# A minibinder against lumazine synthase

The starting design is a 64-residue minibinder with two helices joined by a loop. Its target is 6,7-dimethyl-8-ribityllumazine synthase from Pseudomonadota, an enzyme of riboflavin biosynthesis. Every structure and binding outcome here comes from computation rather than experiment.

Target sequence: MKHSETKGADYNGNNAKIAIVSARFNGEIVNNMRIAAHQTLLENGVNEADIMDVPVPGAFELPLVCKALAESKKYNAVIALGCVIRGDTPHFDYVCSASAQGIQQASLESNIPIAFGVLTTNTIEQALERSSTSNIELNKGRDTALCVLEMINVLKSI

Starting design: MKLTKKEKQKLEIYGLAIKIYERQLEKYNNPEYKRYPGYGSKEHYKKQYKKALREYNKLLKKAQ

A model of the two together, with the target as the first chain:
């Protein structure tokens, strides 16, 4: 559910350096999110030259690369983008759990915001709805970009 | 009978999903294709494809 307005939220992206780590698995869906995230960052003052794109094979690989980028201290925040769609084996559950826990741990250990933009759905249709290019307000990539910008400013203010 | 806003969105989503299912099913027909472990079986994709196609066609009929 989108909470479109939080009183006092600051999305100012001036001088922010952002890394976006994108899984190639389910790449059409993930690319929809990546494009929306880029657009949202640019609209909020982030310079295109300060956005670093790093592809990885799948969502399972997101935590390691996010950790490395966060620990490098070159970036103010990291956006992790992936899409895991339930198949007919327990592979779905393992990948979802590993990516979520690993990304949270990487963020806490580095003190760098890492937004969790991994769609975990039962069908392709559900993932397409949450990566919509025709209704950007439903796009998880946009939400992660707003999240990292707000978190950068929250951390500055404390 | 015209489609509601939500039904128009579903029609668009099912149309996109069908294209993705068809591309994946075509890959299973390639004898050199090596399935990435995260993709479901051919049978799993066929089941999802048939469901999406039925829902898409229902909405198309309603829109006419």
């Amino acid at each position: 559910m989108k909470h479109s307005e939080t009183k006092g939220a600051d999305y100012n992206g001036n001088n922010a350096k952002i890394a976006i780590v994108s899984a190639r698995f389910n790449g059409e869906i993930v690319n929809n999110m990546r494009i929306a995230a880029h657009q949202t960052l640019l609209e909020n003052g982030v310079n295109e030259a300060d956005i670093m794109d790093v592809p990885v094979p799948g969502a399972f690989e997101l935590p390691l690369v996010c950790k490395a980028l966060a620990e490098s201290k070159k970036y103010n925040a990291v956006i992790a983008l992936g899409c895991v769609i339930r198949g007919d084996t327990p592979h779905f559950d393992y990948v979802c759990s590993a990516s979520a826990q690993g990304i949270q741990q990487a963020s806490l250990e580095s003190n760098i915001p890492i937004a969790f933009g991994v769609l975990t759905t039962n069908t392709i249709e559900q993932a397409l709805e949450r990566s919509s290019t025709s209704n950007i307000e439903l796009n998880k990539g946009r939400d992660t970009a707003l999240c990292v910008l707000e978190m950068i400013n929250v951390l500055k203010s404390i | 009978m015209k489609l509601t806003k939500k039904e128009k969105q579903k029609l668009e989503i099912y149309g996109l999903a069908i294209k993705i299912y068809e591309r994946q099913l075509e890959k299973y027909n390639n004898p050199e294709y090596k399935r990435y472990p995260g993709y479901g079986s051919k049978e799993h994709y066929k089941k999802q494809y048939k469901k999406a196609l039925r829902e898409y066609n229902k909405l198309l009929k309603k829109a006419q």

The binder's first helix lays Ile13, Tyr14, Leu16, Ala17, Ile20 and Tyr21 against a helical target patch made of Ile124, Glu125, Leu128 and Glu129. The binder's loop and the start of its second helix meet target loop residues Phe25, Gly87 and Asp88.

Each design below makes substitutions in the reference, the best binder so far, and is compared with it.

## The loop and neighbouring helix positions

Q: Binder loop residue Gly40 only grazes target Gly87 and Asp88. Could Gly40Pro cost the binder some of its grip?

A: No, the predicted grip stays as before. Pro40 rests against target Gly87, so the loop seems to accept a rigid ring without much benefit. The starting design remains the reference.

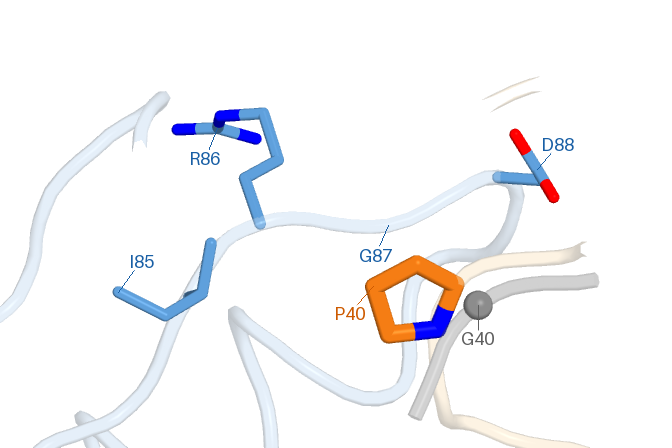
Gly40Pro near target Ile85, Arg86, Gly87 and Asp88, with the old residue gray, the new one orange and the target's residues blue. Throughout, dashed lines are the polar contacts of just the one model drawn; a bond that most other predictions lack is treated as absent in the text.

Q: Binder Ile20 touches target Glu28, Ile124 and Leu128. Binder Tyr21 lies against target Ile124 and Glu125, hydrogen bonding to the latter, and binder Tyr39 meets target Phe25. If Ile20Val, Tyr21His and Tyr39Phe were the only differences from the reference, would binding remain the same?

A: No, it is predicted to decrease. Phe39 adds contacts with target Val84, His91 and Val95 and a backbone hydrogen bond with target Thr89. However, Val20 no longer reaches target Glu28, and His21 keeps the hydrogen bond to target Glu125 but loses the packing against it. The smaller helix side chains may cost more than the loop gains, and the set is dropped.

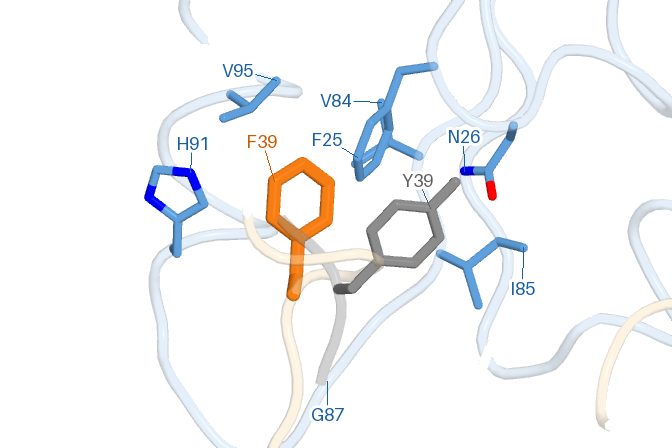
Tyr39Phe among target residues including Phe25, Val84, His91 and Val95.

Q: Binder loop residue Tyr36 leans on target Phe25. Does the Tyr36Pro variant hold on to the target more tightly?

A: Seemingly not; its modelled grip stays similar. Pro36 has no lasting contact with the target, and binder Ile20 leaves target Glu28. The tyrosine appears dispensable, but the reference is unchanged.

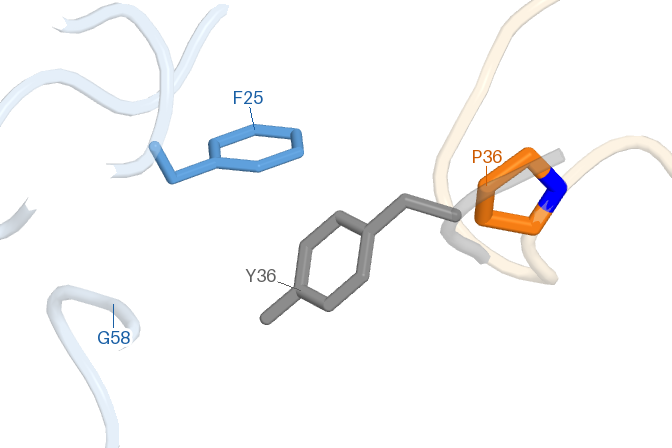
Tyr36Pro with target Phe25 and Gly58.

Q: Binder His44, in the second helix, sits against target Gly87 and Asp88. Were the binder to carry His44Gln along with Tyr36Pro, which removes a tyrosine from target Phe25, how would it fare?

A: Likely better than the reference, by prediction. Gln44 touches target Gly87 and hydrogen bonds to the backbone of target Arg86, while Pro36 again has no lasting contact. Target Asp88 trades a hydrogen bond with binder Ser41 for a salt bridge with binder Arg35. Since Tyr36Pro alone changes little, the gain probably comes from Gln44, whose flexible amide suits exposed backbone. Both substitutions enter the reference.

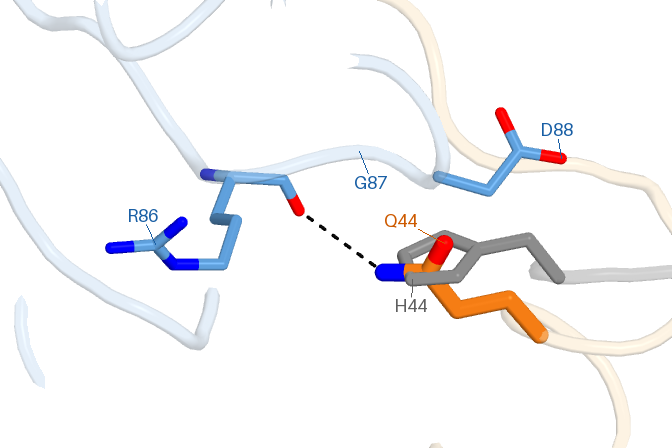
His44Gln beside target Arg86, Gly87 and Asp88.

## The first helix and its flanking contacts

Q: Binder Gln9, early in the first helix, only brushes target Glu129, Asn135 and Leu138. What is the expected affinity change for the Gln9Phe variant?

A: A predicted increase. Phe9 settles against all three and also reaches target Ser132. Its broad ring probably covers the leucine and the carbon portions of the polar residues better than glutamine can. Gln9Phe is carried forward.

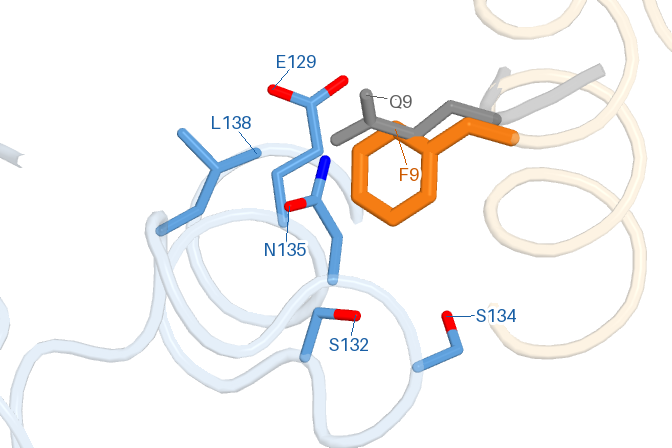
Gln9Phe with target Glu129, Ser132, Ser134, Asn135 and Leu138.

Q: Binder Ile13 rests on target Glu125, Leu128 and Glu129, binder Gly38 skims target Ile85, Gly87 and His91, and binder Gln44 engages target Arg86 and Gly87. Could Ile13Asp, Gly38Ser and Gln44Ser cost the binder some of its grip?

A: Yes, the predicted grip loosens greatly. Asp13 loses target Glu125, Ser44 loses the backbone hydrogen bond, and binder Phe9 loses much of its packing. Gains elsewhere, including Ser38 against target Phe25 and His91, do not compensate. A negative charge beside two glutamates and a leucine is a plausible cause, though the three effects cannot be separated. None is kept.

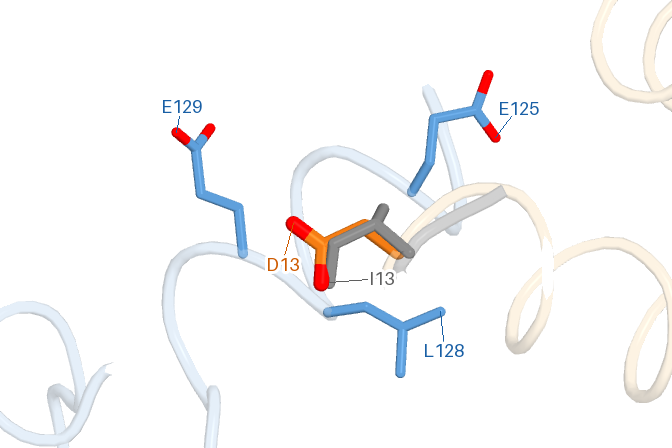
Ile13Asp facing target Glu125, Leu128 and Glu129.

Q: In the first helix, binder Glu12 hydrogen bonds to target Ser134, and binder Arg23 forms a salt bridge with target Glu28. If Glu12Leu and Arg23Tyr were the only differences from the reference, would binding remain the same?

A: No, computed binding decreases. Leu12 merely grazes target Ser134, and Tyr23 finds no stable partner. Leucine's side chain cannot hydrogen bond and tyrosine has no positive charge, so either lost interaction could explain the decline. The reference stands.

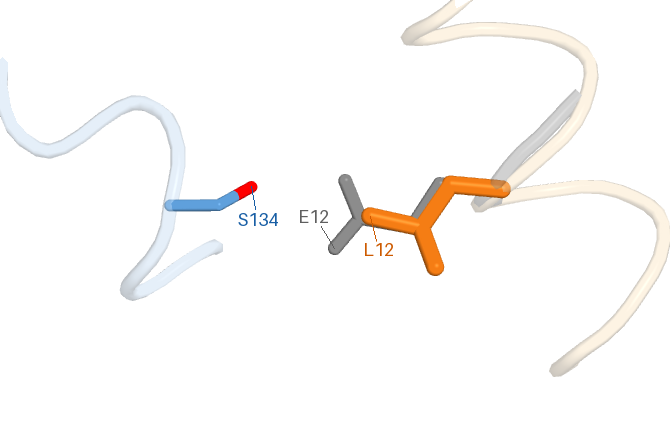
Glu12Leu next to target Ser134.

## The Phe25 and Glu125 patches of the target

Q: Binder Tyr39 lies against target Phe25. Does the Tyr39Glu variant hold on to the target more tightly?

A: Seemingly not; its predicted grip stays similar. Glu39 leaves the ring and only brushes target Gly87 and Asp88, which suggests that this aromatic pairing contributes little. The reference does not change.

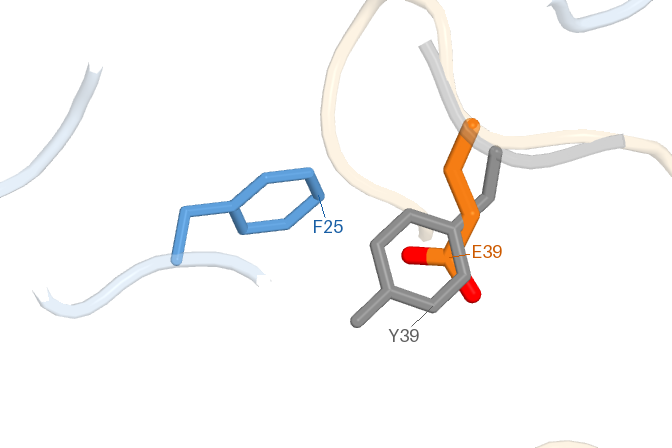
Tyr39Glu with target Phe25.

Q: Binder Glu12 bonds to target Ser134. Binder Ala17 sits against target Glu125, which binder Ala52 in the second helix scarcely reaches. Were the binder to carry Glu12Ala, Ala17Glu and Ala52Ser, how would it fare?

A: Likely far worse than the reference. The prediction finds no reliable bound arrangement, so new contacts cannot be read. Glu17 may crowd and repel target Glu125, and Ala12 cannot make the side-chain hydrogen bond, but neither effect is isolated. The design is set aside.

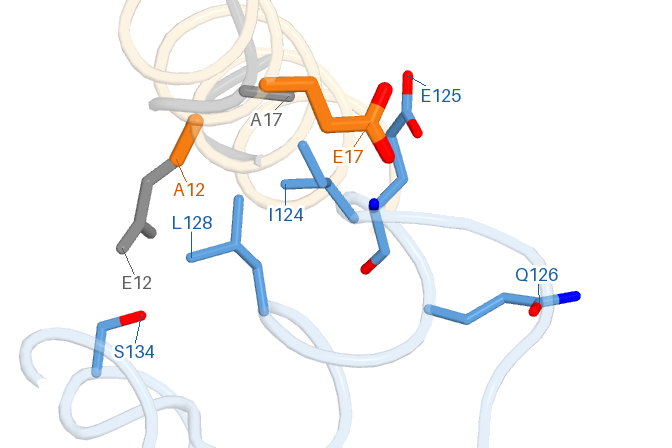
Ala17Glu and Glu12Ala laid onto the reference pose, with target Ile124, Glu125, Gln126, Leu128 and Ser134.

Q: Binder Leu11, in the first helix, has no regular target contact, while binder Tyr39 touches target Phe25. What is the expected affinity change for Leu11Met with Tyr39Glu?

A: None to speak of is predicted. Met11 also stays clear of the target, and Glu39 only skims target Phe25 and Asp88. Binder Pro36 now meets target Phe25 and the backbone of binder Pro37 hydrogen bonds to target His91, so the loop may compensate by shifting. The reference stays.

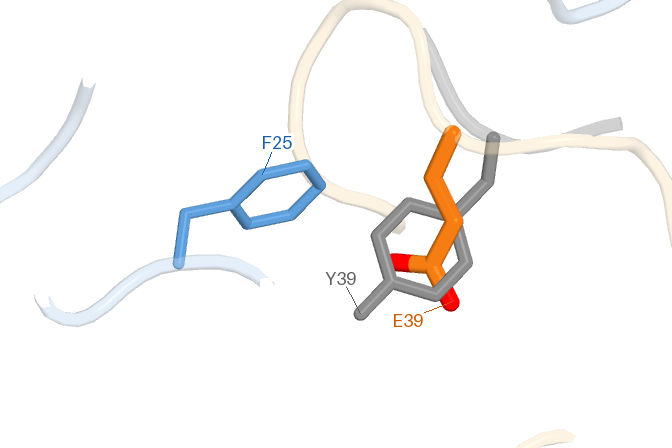
Tyr39Glu beside target Phe25.

Q: Binder Tyr14 and Ala17 both lie against target Glu125. Could Tyr14Arg and Ala17Lys cost the binder some of its grip?

A: Yes, the modelled grip loosens sharply, and the binder can no longer be placed with confidence. Positive charges look attractive beside a glutamate, but lysine may simply not fit where alanine does. Losing the tyrosine ring could also matter. Neither substitution is kept.

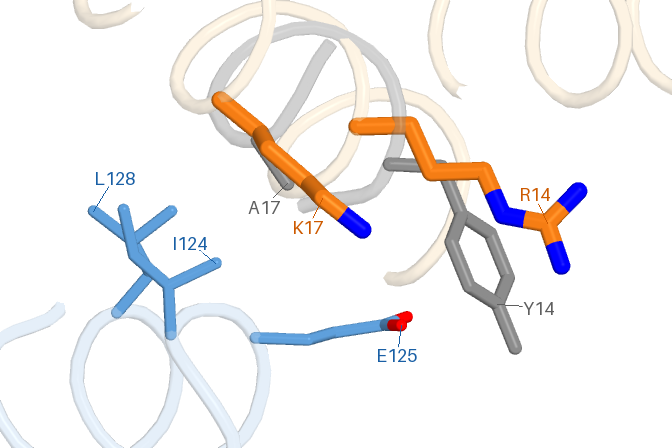
Ala17Lys and Tyr14Arg with target Ile124, Glu125 and Leu128.

Q: Binder Ile13 covers target Glu125, Leu128 and Glu129, binder Arg23 pairs with target Glu28, and binder Gly38 grazes target Ile85, Gly87 and His91. If Ile13Met, Arg23Asn and Gly38Ala were the only differences, would binding remain the same?

A: No, it is predicted to decrease greatly. Met13 and binder Tyr21 both lose their packing against target Glu125, and Ala38 only brushes target Phe25. The salt bridges to target Glu28 and Asp88 disappear too. These losses probably outweigh new contacts made by binder Tyr39 and Gln44, though no single substitution can be blamed. The set is dropped.

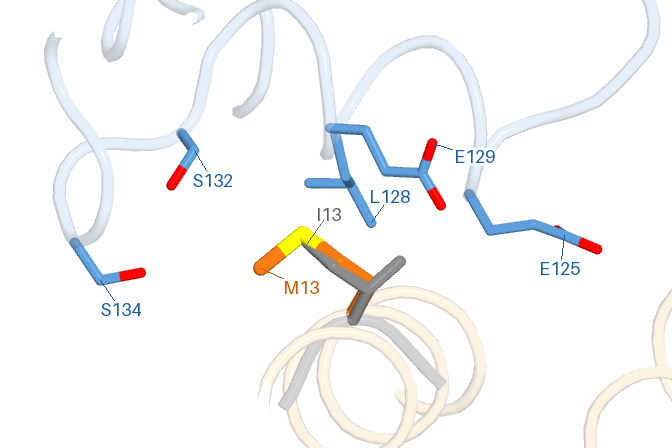
Ile13Met near target Glu125, Leu128, Glu129, Ser132 and Ser134.

Q: Binder Tyr21 rests on target Ile124 and Glu125 and hydrogen bonds to that glutamate. Does the Tyr21Met variant hold on more tightly?

A: Seemingly not; its predicted grip loosens. Met21 keeps target Ile124 but loses both interactions with target Glu125. Tyrosine probably suits this spot because it offers a ring for packing and a hydroxyl for the carboxylate. It stays in the reference.

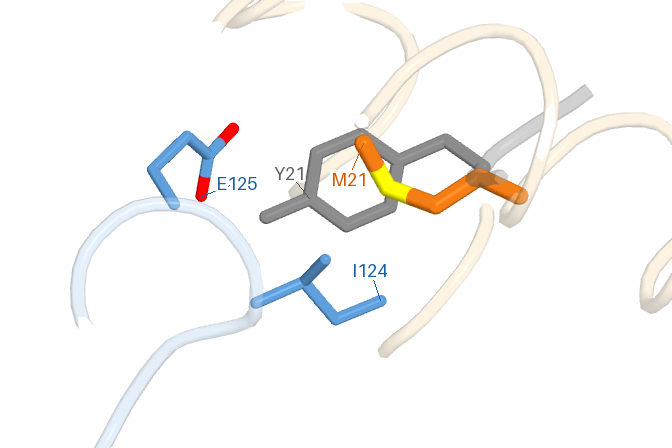
Tyr21Met against target Ile124 and Glu125.

Q: Binder Tyr21 engages target Ile124 and Glu125, binder Gly38 skims target Ile85, Gly87 and His91, and binder Tyr39 meets target Phe25. Were the binder to carry Tyr21Trp, Gly38Ser and Tyr39Arg, how would it fare?

A: Likely far worse than the reference, as modelled. Trp21 retains only target Ile124. Ser38 touches target Phe25 and His91, while Arg39 touches target Phe25 and hydrogen bonds to target Asn26. Losing the glutamate contacts probably hurts again, and replacing glycine may strain the loop despite the added contacts. None is carried forward.

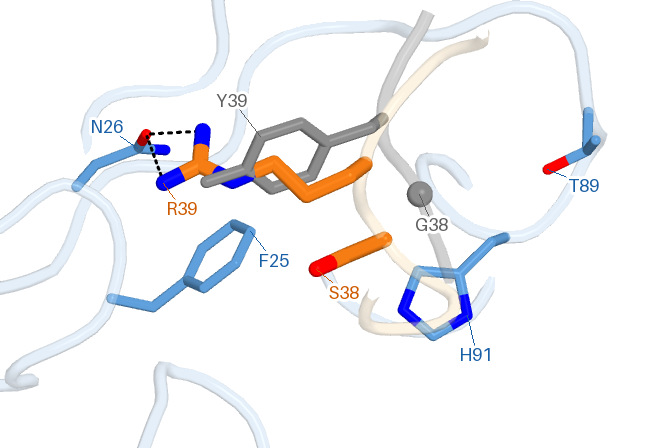
Tyr39Arg and Gly38Ser with target Phe25, Asn26, Thr89 and His91.

Q: Binder Ala17 presents just a methyl group to target Glu125. What is the expected affinity change for the Ala17Trp variant?

A: A large predicted decrease, with no dependable placement on the target. Designs with acidic, basic and aromatic side chains here all fare similarly, and this one has no other substitution. Size is the likely common cause, since the binder and target helices seem to approach too closely for bulk. Alanine stays.

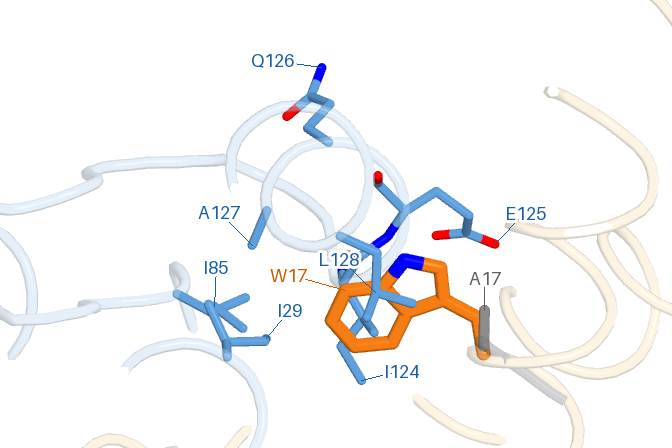
Ala17Trp laid onto the reference pose, among target residues including Ile29, Ile85, Ile124, Glu125 and Leu128.

## The edges of the interface

Q: Binder Gln24, late in the first helix, has no lasting target contact. Binder Tyr39 touches target Phe25, and binder Gly40 grazes target Gly87 and Asp88. Could Gln24Lys, Tyr39Glu and Gly40Pro cost the binder some of its grip?

A: No, the predicted grip tightens, and all three enter the reference. Lys24 hydrogen bonds to target Asn26, Glu39 lies against target Phe25, and Pro40 covers target Ile85, Arg86 and Gly87. Binder Ile20 gains target Glu28 and Ile29, and binder Tyr21 bonds to the backbone of target Ile124. In exchange, binder Arg35 loses its salt bridge and binder Gln44 leaves target Gly87. Each loop substitution is neutral alone in an earlier design, and Gln24Lys is never tested alone, so the gain may reflect the lysine's reach or the combination.

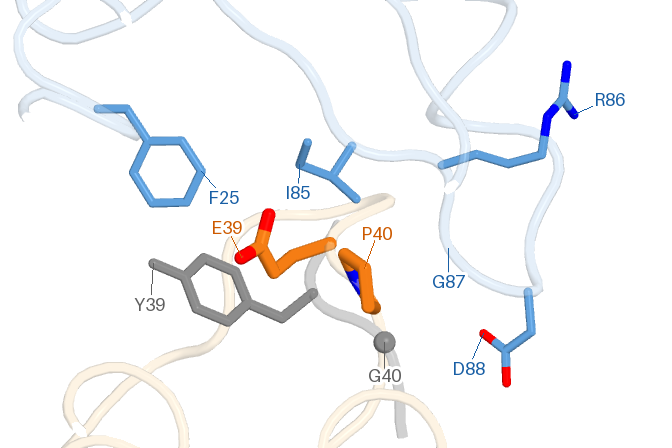
Gly40Pro and Tyr39Glu with target Phe25, Ile85, Arg86, Gly87 and Asp88.

Q: Binder Lys10, in the first helix, forms a salt bridge with target Glu129. If Lys10Asn were the only difference from the reference, would binding remain the same?

A: Yes, it is predicted to remain about the same. Asn10 only brushes target Glu129, while binder Gln44 regains target Gly87. The bridge may be worth little because water competes for charges at an interface's edge. The reference keeps lysine.

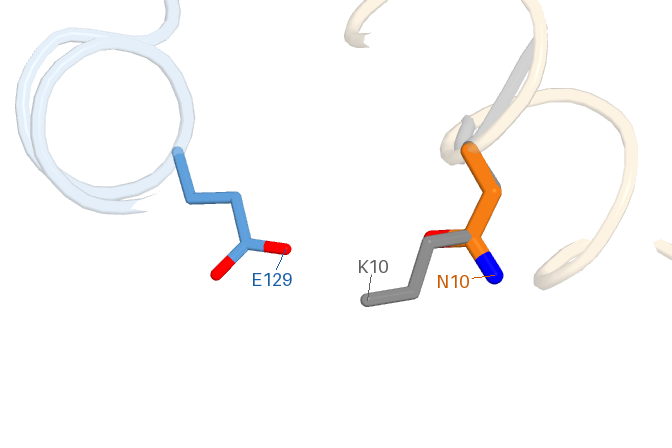
Lys10Asn beside target Glu129.

## The interface as a whole

The best design carries Gln9Phe, Gln24Lys, Tyr36Pro, Tyr39Glu, Gly40Pro and His44Gln. Its interface is modelled with confidence, and it is predicted to bind far better than the starting design.

Final design: MKLTKKEKFKLEIYGLAIKIYERKLEKYNNPEYKRPPGEPSKEQYKKQYKKALREYNKLLKKAQ

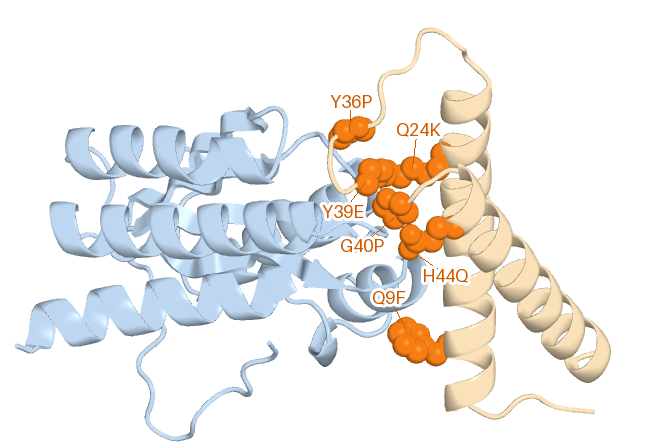
The whole final complex, with the target pale blue, the binder pale orange and the side chains that differ from the start as orange spheres.

The predictions favor a closely fitting, largely hydrophobic helix face over target Ile124, Glu125, Leu128 and Glu129. On the binder, that means an aromatic ring at position 9, a very small side chain at 17 and a hydrogen-bonding tyrosine at 21. They also support keeping binder Ile13 and Ile20 for packing, and binder Glu12 and Arg23 as polar partners for target Ser134 and Glu28, although that evidence comes from combined substitutions.

Against the target's loops, the predictions favor binder Gln44, whose amide reaches the backbone of target Arg86, and the combination of binder Lys24, Glu39 and Pro40. Binder Gly38 seems worth preserving: its backbone bonds to that of target Gly87 in the final design, and every design replacing it fares far worse, though always with other substitutions present. Binder positions 10, 11 and 36 tolerate the replacements tried, and 39 accepts glutamate.

The predictions argue against bulk at binder position 17 and losing the tyrosine at 21 and, less certainly, against an acid at 13 or giving up the salt bridge at 23.